Scientist: The target is a nucleotidyltransferase from Chlorobiaceae. Where does the nanobody sit?

Colleague: Across a site made of helices, strands and loops. Every structure and binding outcome here comes from prediction, with nothing measured.

Scientist: Here is the target: MTSRLLHALEIIVNWLDKQRVPYMIFGGIANSIYGNPRQTFDIDVKISVPSGKNRADFIGQLASVATLLPEKPLRFITETSVLPVTVHDVRIDLVFAQLPFEEQAIARSRSKQFFSVTMKVCGVDDFILQKAVSSRQKDWDDIETVIGLQKENIDWKYLLQHCQELSDFLSDSTIVTRIQNMR

And the starting nanobody: QVQLQESGGGLVQAGGSLRLSCAASERFDYEYTMGWFRQGPGKEREFAAAIDEDGDNTYYADSVKGRFTISRDNDKNTVYLQMNSLKPDDTAVYYCAAIFERYGLLFRKAEFLKYWGQGTQVTVSS

Here is the predicted structure of the unmutated complex.
């Protein structure tokens, strides 16, 4: 399983690099890097592909290396912002960045060696920010754990600025207040 | 394909009740925050209620809090909105919507939502 996960990860990141698609690994793999390690079976990748023809072309090219799960992939992306695929029976969720803070996270991603694979990974501040818009309590539990473990590695000025911007837009200070209380 | 289908709208007297349903068809094991917006005559579409995937967290606009109850049956992939003590001001087209739960707190703003039902009319007469 770890070998199959790493093989699929290598295939998809090498392919994204060859296509010059900006990306970052996030989700379960990033959580294992920054938080408490836990078993990960799926690959979560956030990618920057402009809507319209660029996404249609991307889907057509991706089909050469992955099995696309939806019957109408472009429509599924439009409705969900996600394209589920498999590579050698490993589930990969390709999440299409929609918001400025997501594009910024991709641009700020860091190159890391994960076993035999070199890949771009979501930075810790942006990992927290990605989870801060989640309604799931488990994502908020992950934030608290990562804040406790990463301590001095967190750029609090950057993180709080963006949490404040989200809270202002939502007219709800809950996000920024919760993050501040975990500092 | 991912589809949202509302049902349960209609005409009701003030003080009455209606129950709306919204069923989703395709999931790929994804988790969704689901809920309802409404659009009254001459008004913008506004948030009414939302519920997370496991049903533990519910959210209500102040204008409906205490009168509307959102609930969820994941065996049927269906979300329900129980609307009690209806007022003429509740007259609107009610739209079901969904968003990935990892974005669930953004549900309150219609511009972040791309996954909508067709809408069902609720009319509350005086």
């Amino acid at each position: 399983m770890t070998s199959r996960l790493l093989h699929a990860l290598e295939i998809i990141v090498n392919w994204l690099d060859k296509q010059r698609v900006p990306y970052m690994i996030f989700g379960g793999i990033a959580n294992s890097i920054y938080g408490n390690p836990r078993q990960t079976f799926d690959i979560d990748v956030k990618i920057s592909v402009p809507s319209g023809k660029n996404r249609a072309d991307f889907i057509g090219q991706l089909a050469s290396v992955a099995t696309l799960l939806p019957e109408k992939p472009l429509r599924f992306i439009t409705e969900t912002s996600v394209l589920p695929v498999t590579v050698h029976d490993v589930r990969i969720d390709l999440v299409f960045a929609q918001l400025p803070f997501e594009e910024q996270a991709i641009a700020r991603s860091r190159s890391k060696q994960f076993f035999s694979v070199t890949m771009k990974v979501c930075g810790v501040d942006d990992f927290i920010l990605q989870k801060a818009v989640s309604s799931r309590q488990k994502d908020w539990d992950d934030i608290e754990t990562v804040i406790g473990l990463q301590k001095e590695n967190i750029d609090w000025k950057y993180l709080l600025q963006h949490c404040q911007e989200l809270s202002d837009f939502l007219s709800d200070s809950t996000i920024v207040t919760r993050i501040q209380n975990m500092r | 394909q991912v589809q949202l289908q509302e049902s349960g709208g209609g005409l009701v007297q003030a003080g009455g009740s209606l129950r709306l349903s919204c069923a989703a068809s395709e999931r790929f094991d994804y988790e969704y925050t689901m809920g309802w917006f409404r659009q009254g005559p001459g008004k913008e579409r506004e948030f009414a209620a939302a519920i997370d995937e496991d049903g533990d967290n519910t959210y209500y606009a102040d204008s409906v809090k205490g009168r509307f109850t959102i609930s969820r049956d994941n065996d049927k992939n269906t979300v329900y909105l129980q609307m009690n003590s209806l007022k003429p001001d509740d007259t609107a087209v009610y739209y079901c919507a969904a968003i990935f739960e990892r974005y669930g707190l953004l549900f309150r703003k219609a511009e972040f939502l791309k996954y909508w039902g067709q809408g069902t009319q609720v009319t509350v007469s005086s």

Numbering runs sequentially along each chain, without an antibody scheme. What does the binder mutant E101S+K114R do?

Colleague: It is predicted to be helpful and becomes the working design. In CDR3, S101 keeps glutamate's backbone hydrogen bonds to target S134 and S135 and adds a side-chain bond to S135. R114 rests against target T78 and E79, which lysine only grazes. Either mutation could account for the gain.

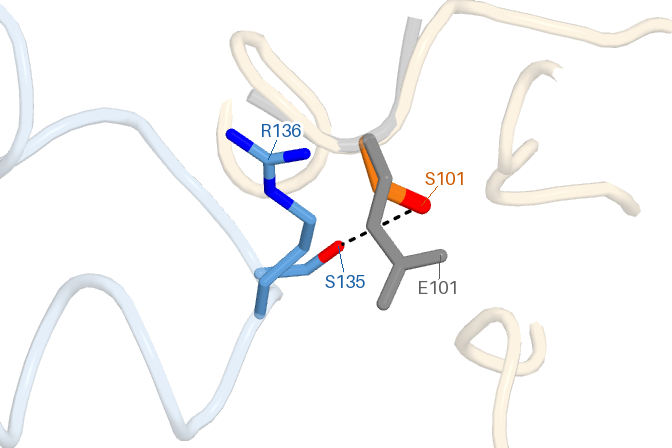
E101S beside target S135 and R136, with the old side chain gray, the new orange and target residues blue. Dashes in these pictures mark polar contacts in a single prediction; only those that persist from model to model count as bonds in the text.

Scientist: And E53D+N57S+S101D+R114K?

Colleague: That is predicted to destabilize the complex greatly. The binder shifts, position 101 loses its bonds to target S134 and S135, and D53 in CDR2 leaves target R136. S57 gains a bond to target S135, apparently too little compensation.

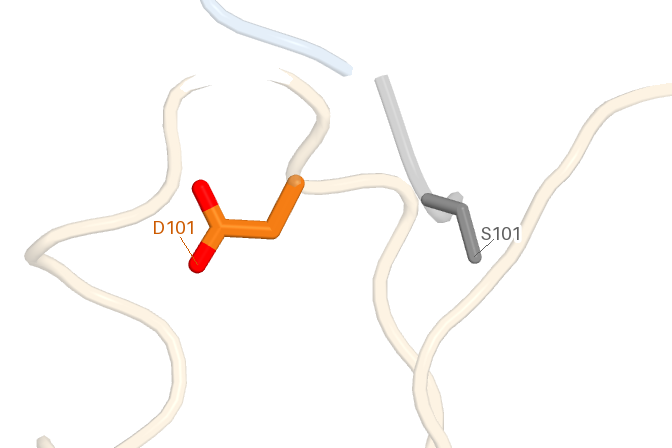
S101D, with the old binder laid onto the new pose.

Scientist: What about D29E+Y32T+N57S+Y59H?

Colleague: By the model, this mutant is more likely to bind, and it becomes the working design. In CDR1, D29 has no lasting contact, whereas the longer E29 reaches target F76 and forms a salt bridge with target R91. The other new residues make no steady contact, and binder F28 loses packing. E29 is a plausible cause, though not isolated.

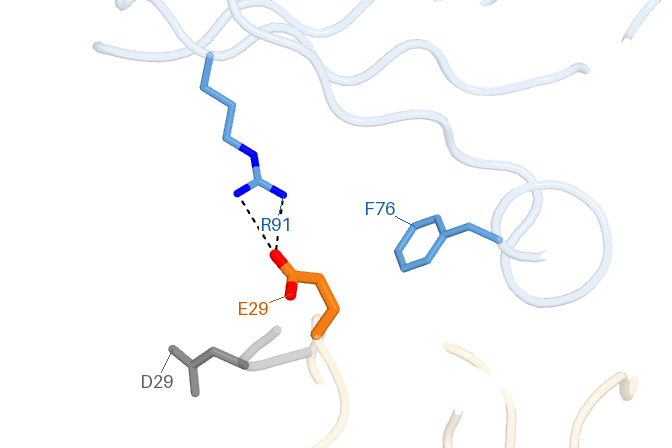
D29E near target F76 and R91, with the old binder laid onto the new pose.

Scientist: How does R102L+G104E fare?

Colleague: It is predicted to be very harmful. Leucine touches target F26 and Q130 but cannot replace arginine's salt bridge to target D44. Position 104 loses its backbone bond to target V133 and the pose shifts, perhaps because that turn needs glycine's flexibility.

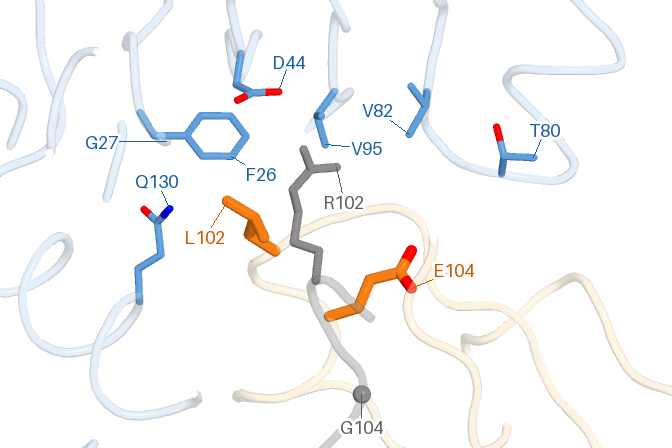
R102L+G104E with target F26, D44 and Q130.

Scientist: And D52L+R102N+Y103W+G104A?

Colleague: Binding is far less likely, by the model. The links to target D44 and V133 again disappear as the binder shifts. The bulkier W103 trades target E102 for S81, Q98 and L99, while position 52 moves from target S135 to R136.

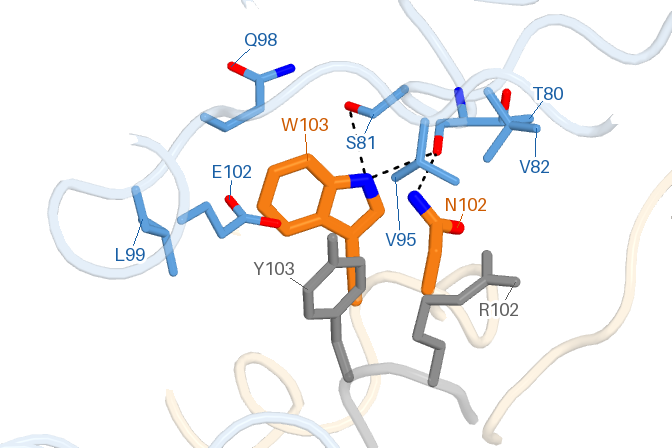
Y103W and R102N with target T80, S81, Q98 and L99.

Scientist: What happens with Y30F+R102G?

Colleague: Strong destabilization is predicted. F30 still meets target F76, but without tyrosine's hydroxyl it loses the hydrogen bonds to target R91 and D93. G102 has no side chain to pair with target D44.

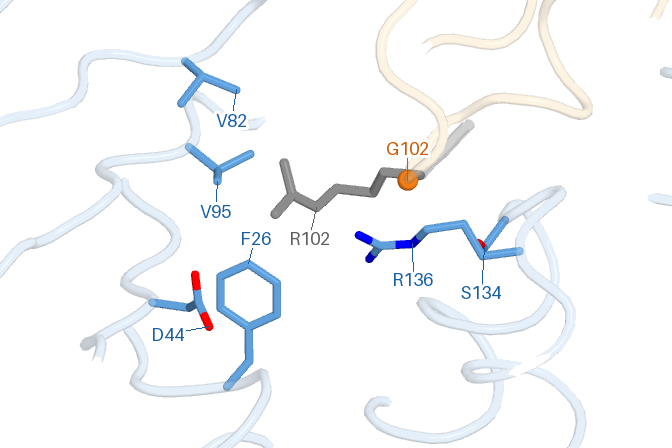
R102G with target F26, D44 and R136.

Scientist: And with Y30R+T33I?

Colleague: This pair is predicted to do considerable harm. R30 forms a salt bridge with target D93, but gives up ring packing on target F76 and V82 and brings positive charge near target R91. I33 lacks the hydroxyl that threonine offers target S135.

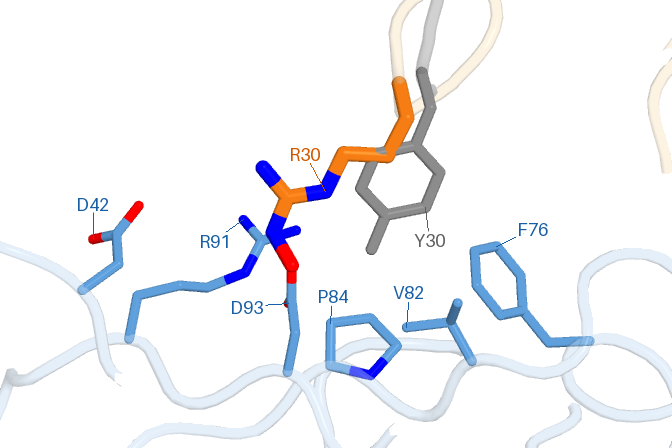
Y30R with target F76, V82, R91 and D93.

Scientist: What of Y30F+S101Q+L105T+R108Y?

Colleague: It is much less likely to bind, by the model. No reliable pose emerges, so the new contacts are unknown. The mutations remove the hydroxyls at 30 and 101, leucine's packing against target V133, W140 and I175, and the charge paired with target D172.

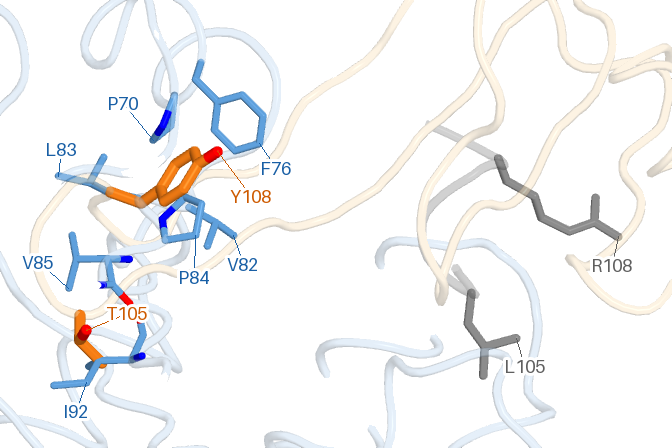
L105T and R108Y laid onto the earlier pose, with target F76, V82 and P84.

Scientist: How about Y103N+L105Q+R108L+F112Y?

Colleague: That is predicted to be severely harmful, with no dependable placement. Polar amides replace the side chains lying against target V133, and leucine cannot pair with target D172. Position 112, previously against target L99 and F169, gains a hydroxyl. Any of these might contribute.

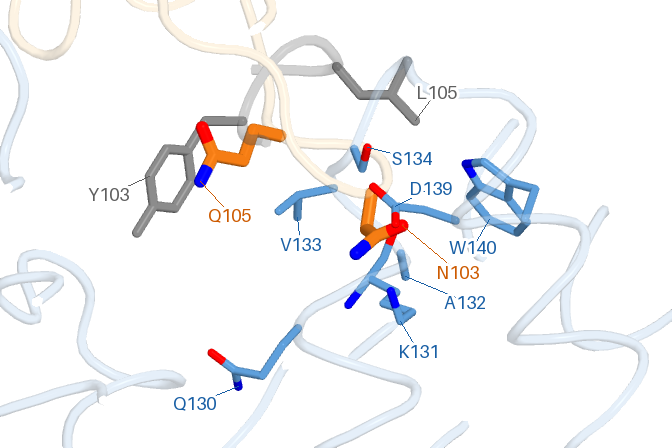
L105Q and Y103N laid onto the earlier pose, with target V133, S134 and W140.

Scientist: And L105V+R108Y?

Colleague: It is predicted to destabilize the complex. The shorter V105 keeps the backbone bond to target V133 but no longer reaches target S134, S135 or W140. Y108 merely brushes target D172, where arginine makes a salt bridge.

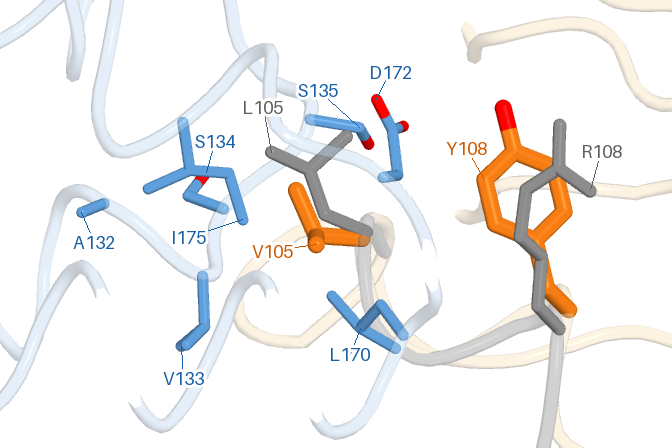
L105V+R108Y with target V133, D172 and I175.

Scientist: What does F100S+S101V+R102L+K109W do?

Colleague: By the model, it makes binding far less likely. The binder adopts a different pose, with S100 off target T80, V101 without bonds to target S134 and S135, and L102 away from target D44. Position 109 leaves target F169 and L170 for F26.

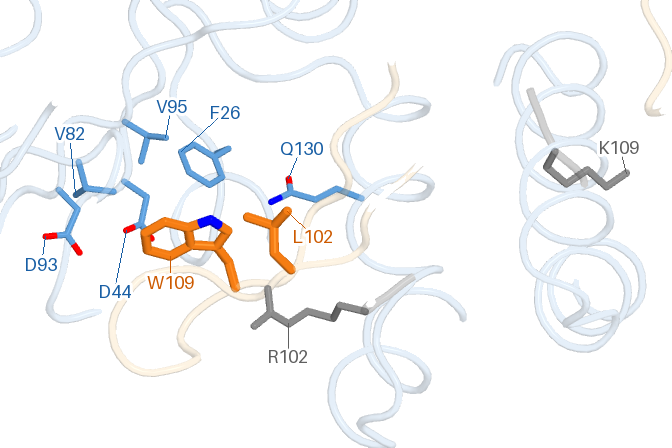
K109W and R102L with target F26 and D44, the old binder laid onto the new pose.

Scientist: And E29W+K109W+F112Q+R114Y?

Colleague: Great harm is predicted, and the binder cannot be placed with confidence. Tryptophan at 29 has no charge for target R91, and glutamine at 112 probably suits the hydrophobic target L99 and F169 poorly. The side chains meeting target L170 and E79 change too.

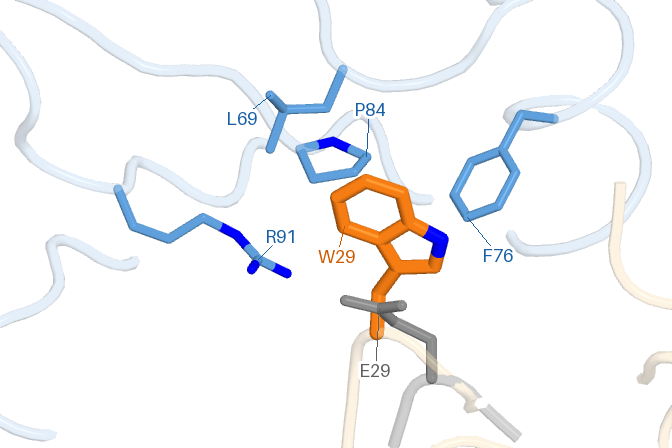
E29W with target F76 and R91.

Scientist: What about S101G+K109F+F112K+R114Q?

Colleague: It is predicted to destabilize the complex sharply, leaving the pose uncertain. Plausible costs include losing the hydroxyl that bonds to target S135, losing the lysine that bonds to target F169's backbone, and putting charge beside target L99.

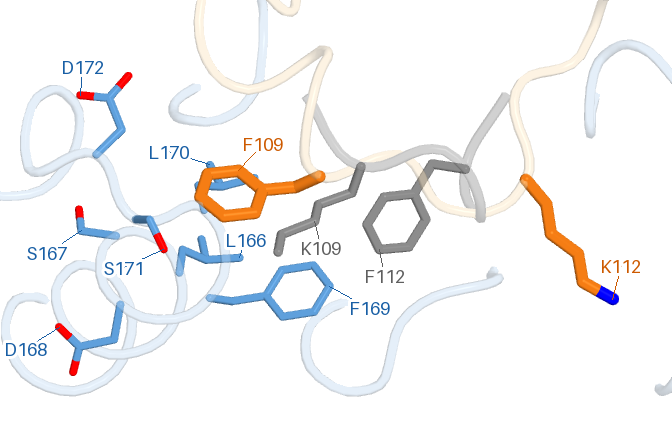
K109F and F112K laid onto the earlier pose, with target F169 and L170.

Scientist: And S101D+R114K?

Colleague: This mutant is less likely to bind, by the model. Yet D101 keeps serine's contacts, and K114 exchanges packing on target E79 for a bond to target T78's backbone. Binder L105 loses target W140, while binder E31 gains a salt bridge to target R136. These contacts do not clearly explain the decline.

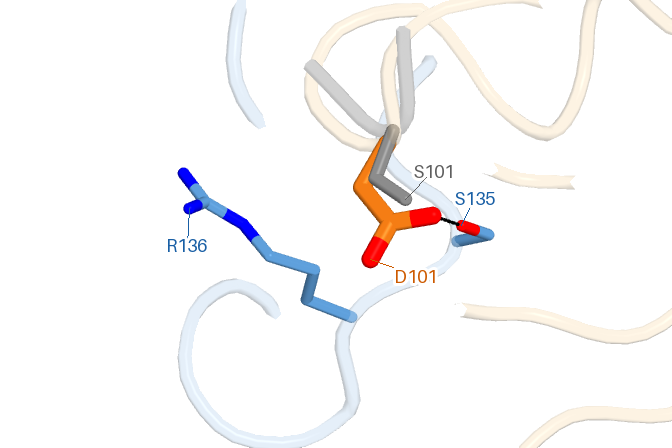
S101D beside target S135 and R136.

Scientist: How does R102G+Y103D fare?

Colleague: It is predicted to be highly harmful, and no trustworthy pose results. The partner for target D44 is gone, and a carboxylate replaces the tyrosine bonded to target E102. Repulsion from these acidic residues is a reasonable inference.

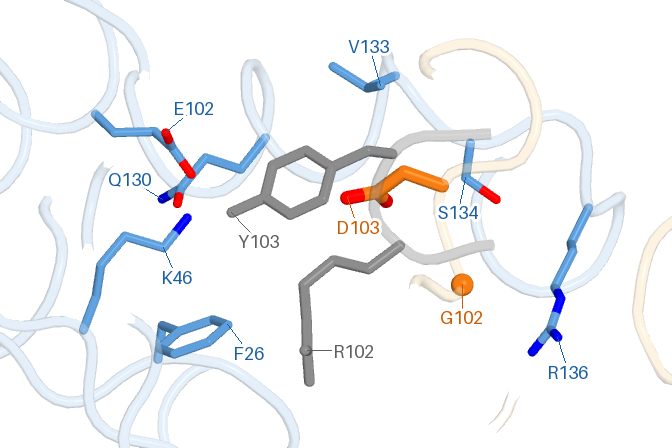
R102G+Y103D with target K46, E102 and V133.

Scientist: And F100M+R102N+G104S+L105V?

Colleague: The model makes this much less likely to bind. M100 adds packing on target E79, and S104 bonds to target S135 instead of V133. However, N102 loses target D44, V105 loses target W140 and I175, and binder E29 and Y30 lose their bonds to target R91.

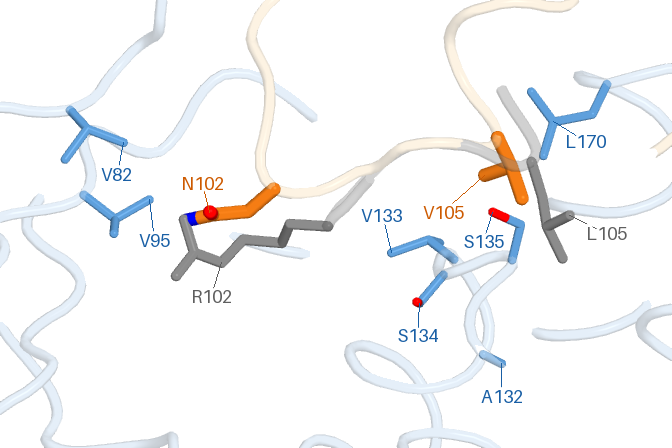
L105V and R102N with target V82, V95, V133 and L170.

Scientist: What about D52N+Y103N+L105S+F112W?

Colleague: Major destabilization is predicted, without a reliable pose. The small, polar N103 and S105 probably cover target V133 poorly, though the mutations facing target S135 and F169 may also matter.

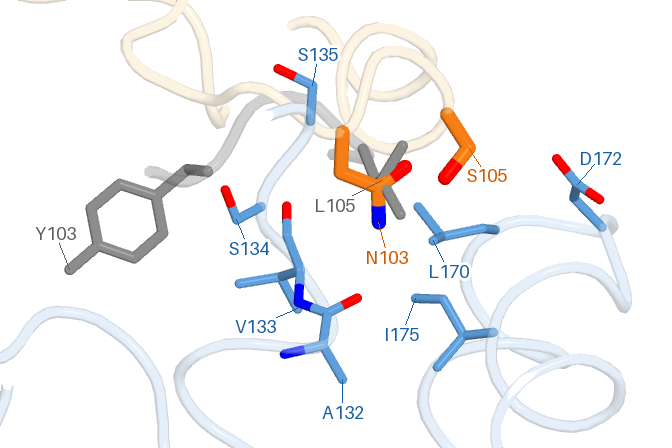
L105S and Y103N laid onto the earlier pose, with target V133, L170 and I175.

Scientist: Which design comes out best?

Colleague: The one carrying D29E+Y32T+N57S+Y59H+E101S+K114R. By the model, it is far more likely to bind than the start, and its interface is confidently predicted: QVQLQESGGGLVQAGGSLRLSCAASERFEYETTMGWFRQGPGKEREFAAAIDEDGDSTHYADSVKGRFTISRDNDKNTVYLQMNSLKPDDTAVYYCAAIFSRYGLLFRKAEFLRYWGQGTQVTVSS

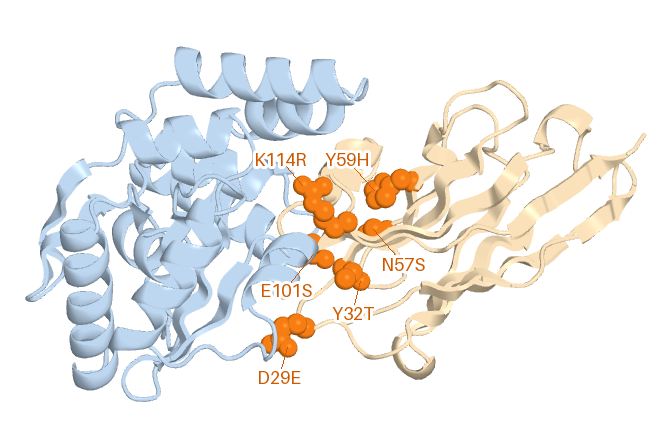
The final complex, with the target pale blue, the binder pale orange and side chains that differ from the start as orange spheres.

Scientist: So what does this target want from a binder?

Colleague: The mutations come in groups, so individual roles are inferred. In CDR1, the predictions favor glutamate at 29 for target R91, and tyrosine at 30, with its ring against target F76 and V82 and its hydroxyl toward R91 and D93.

In CDR3, they favor serine at 101 and glycine at 104, whose backbones bond along target V133 to S135. They also favor arginines at 102 and 108 for target D44 and D172, tyrosine at 103 for target E102, and arginine at 114 against target E79. Binder L105, K109 and F112 cover the hydrophobic surface around target V133 and F169.

The predictions argue against removing the charge at 102, replacing either interface tyrosine at 30 or 103, shortening 105, or making 105 or 112 polar, even when a mutant gains contacts elsewhere.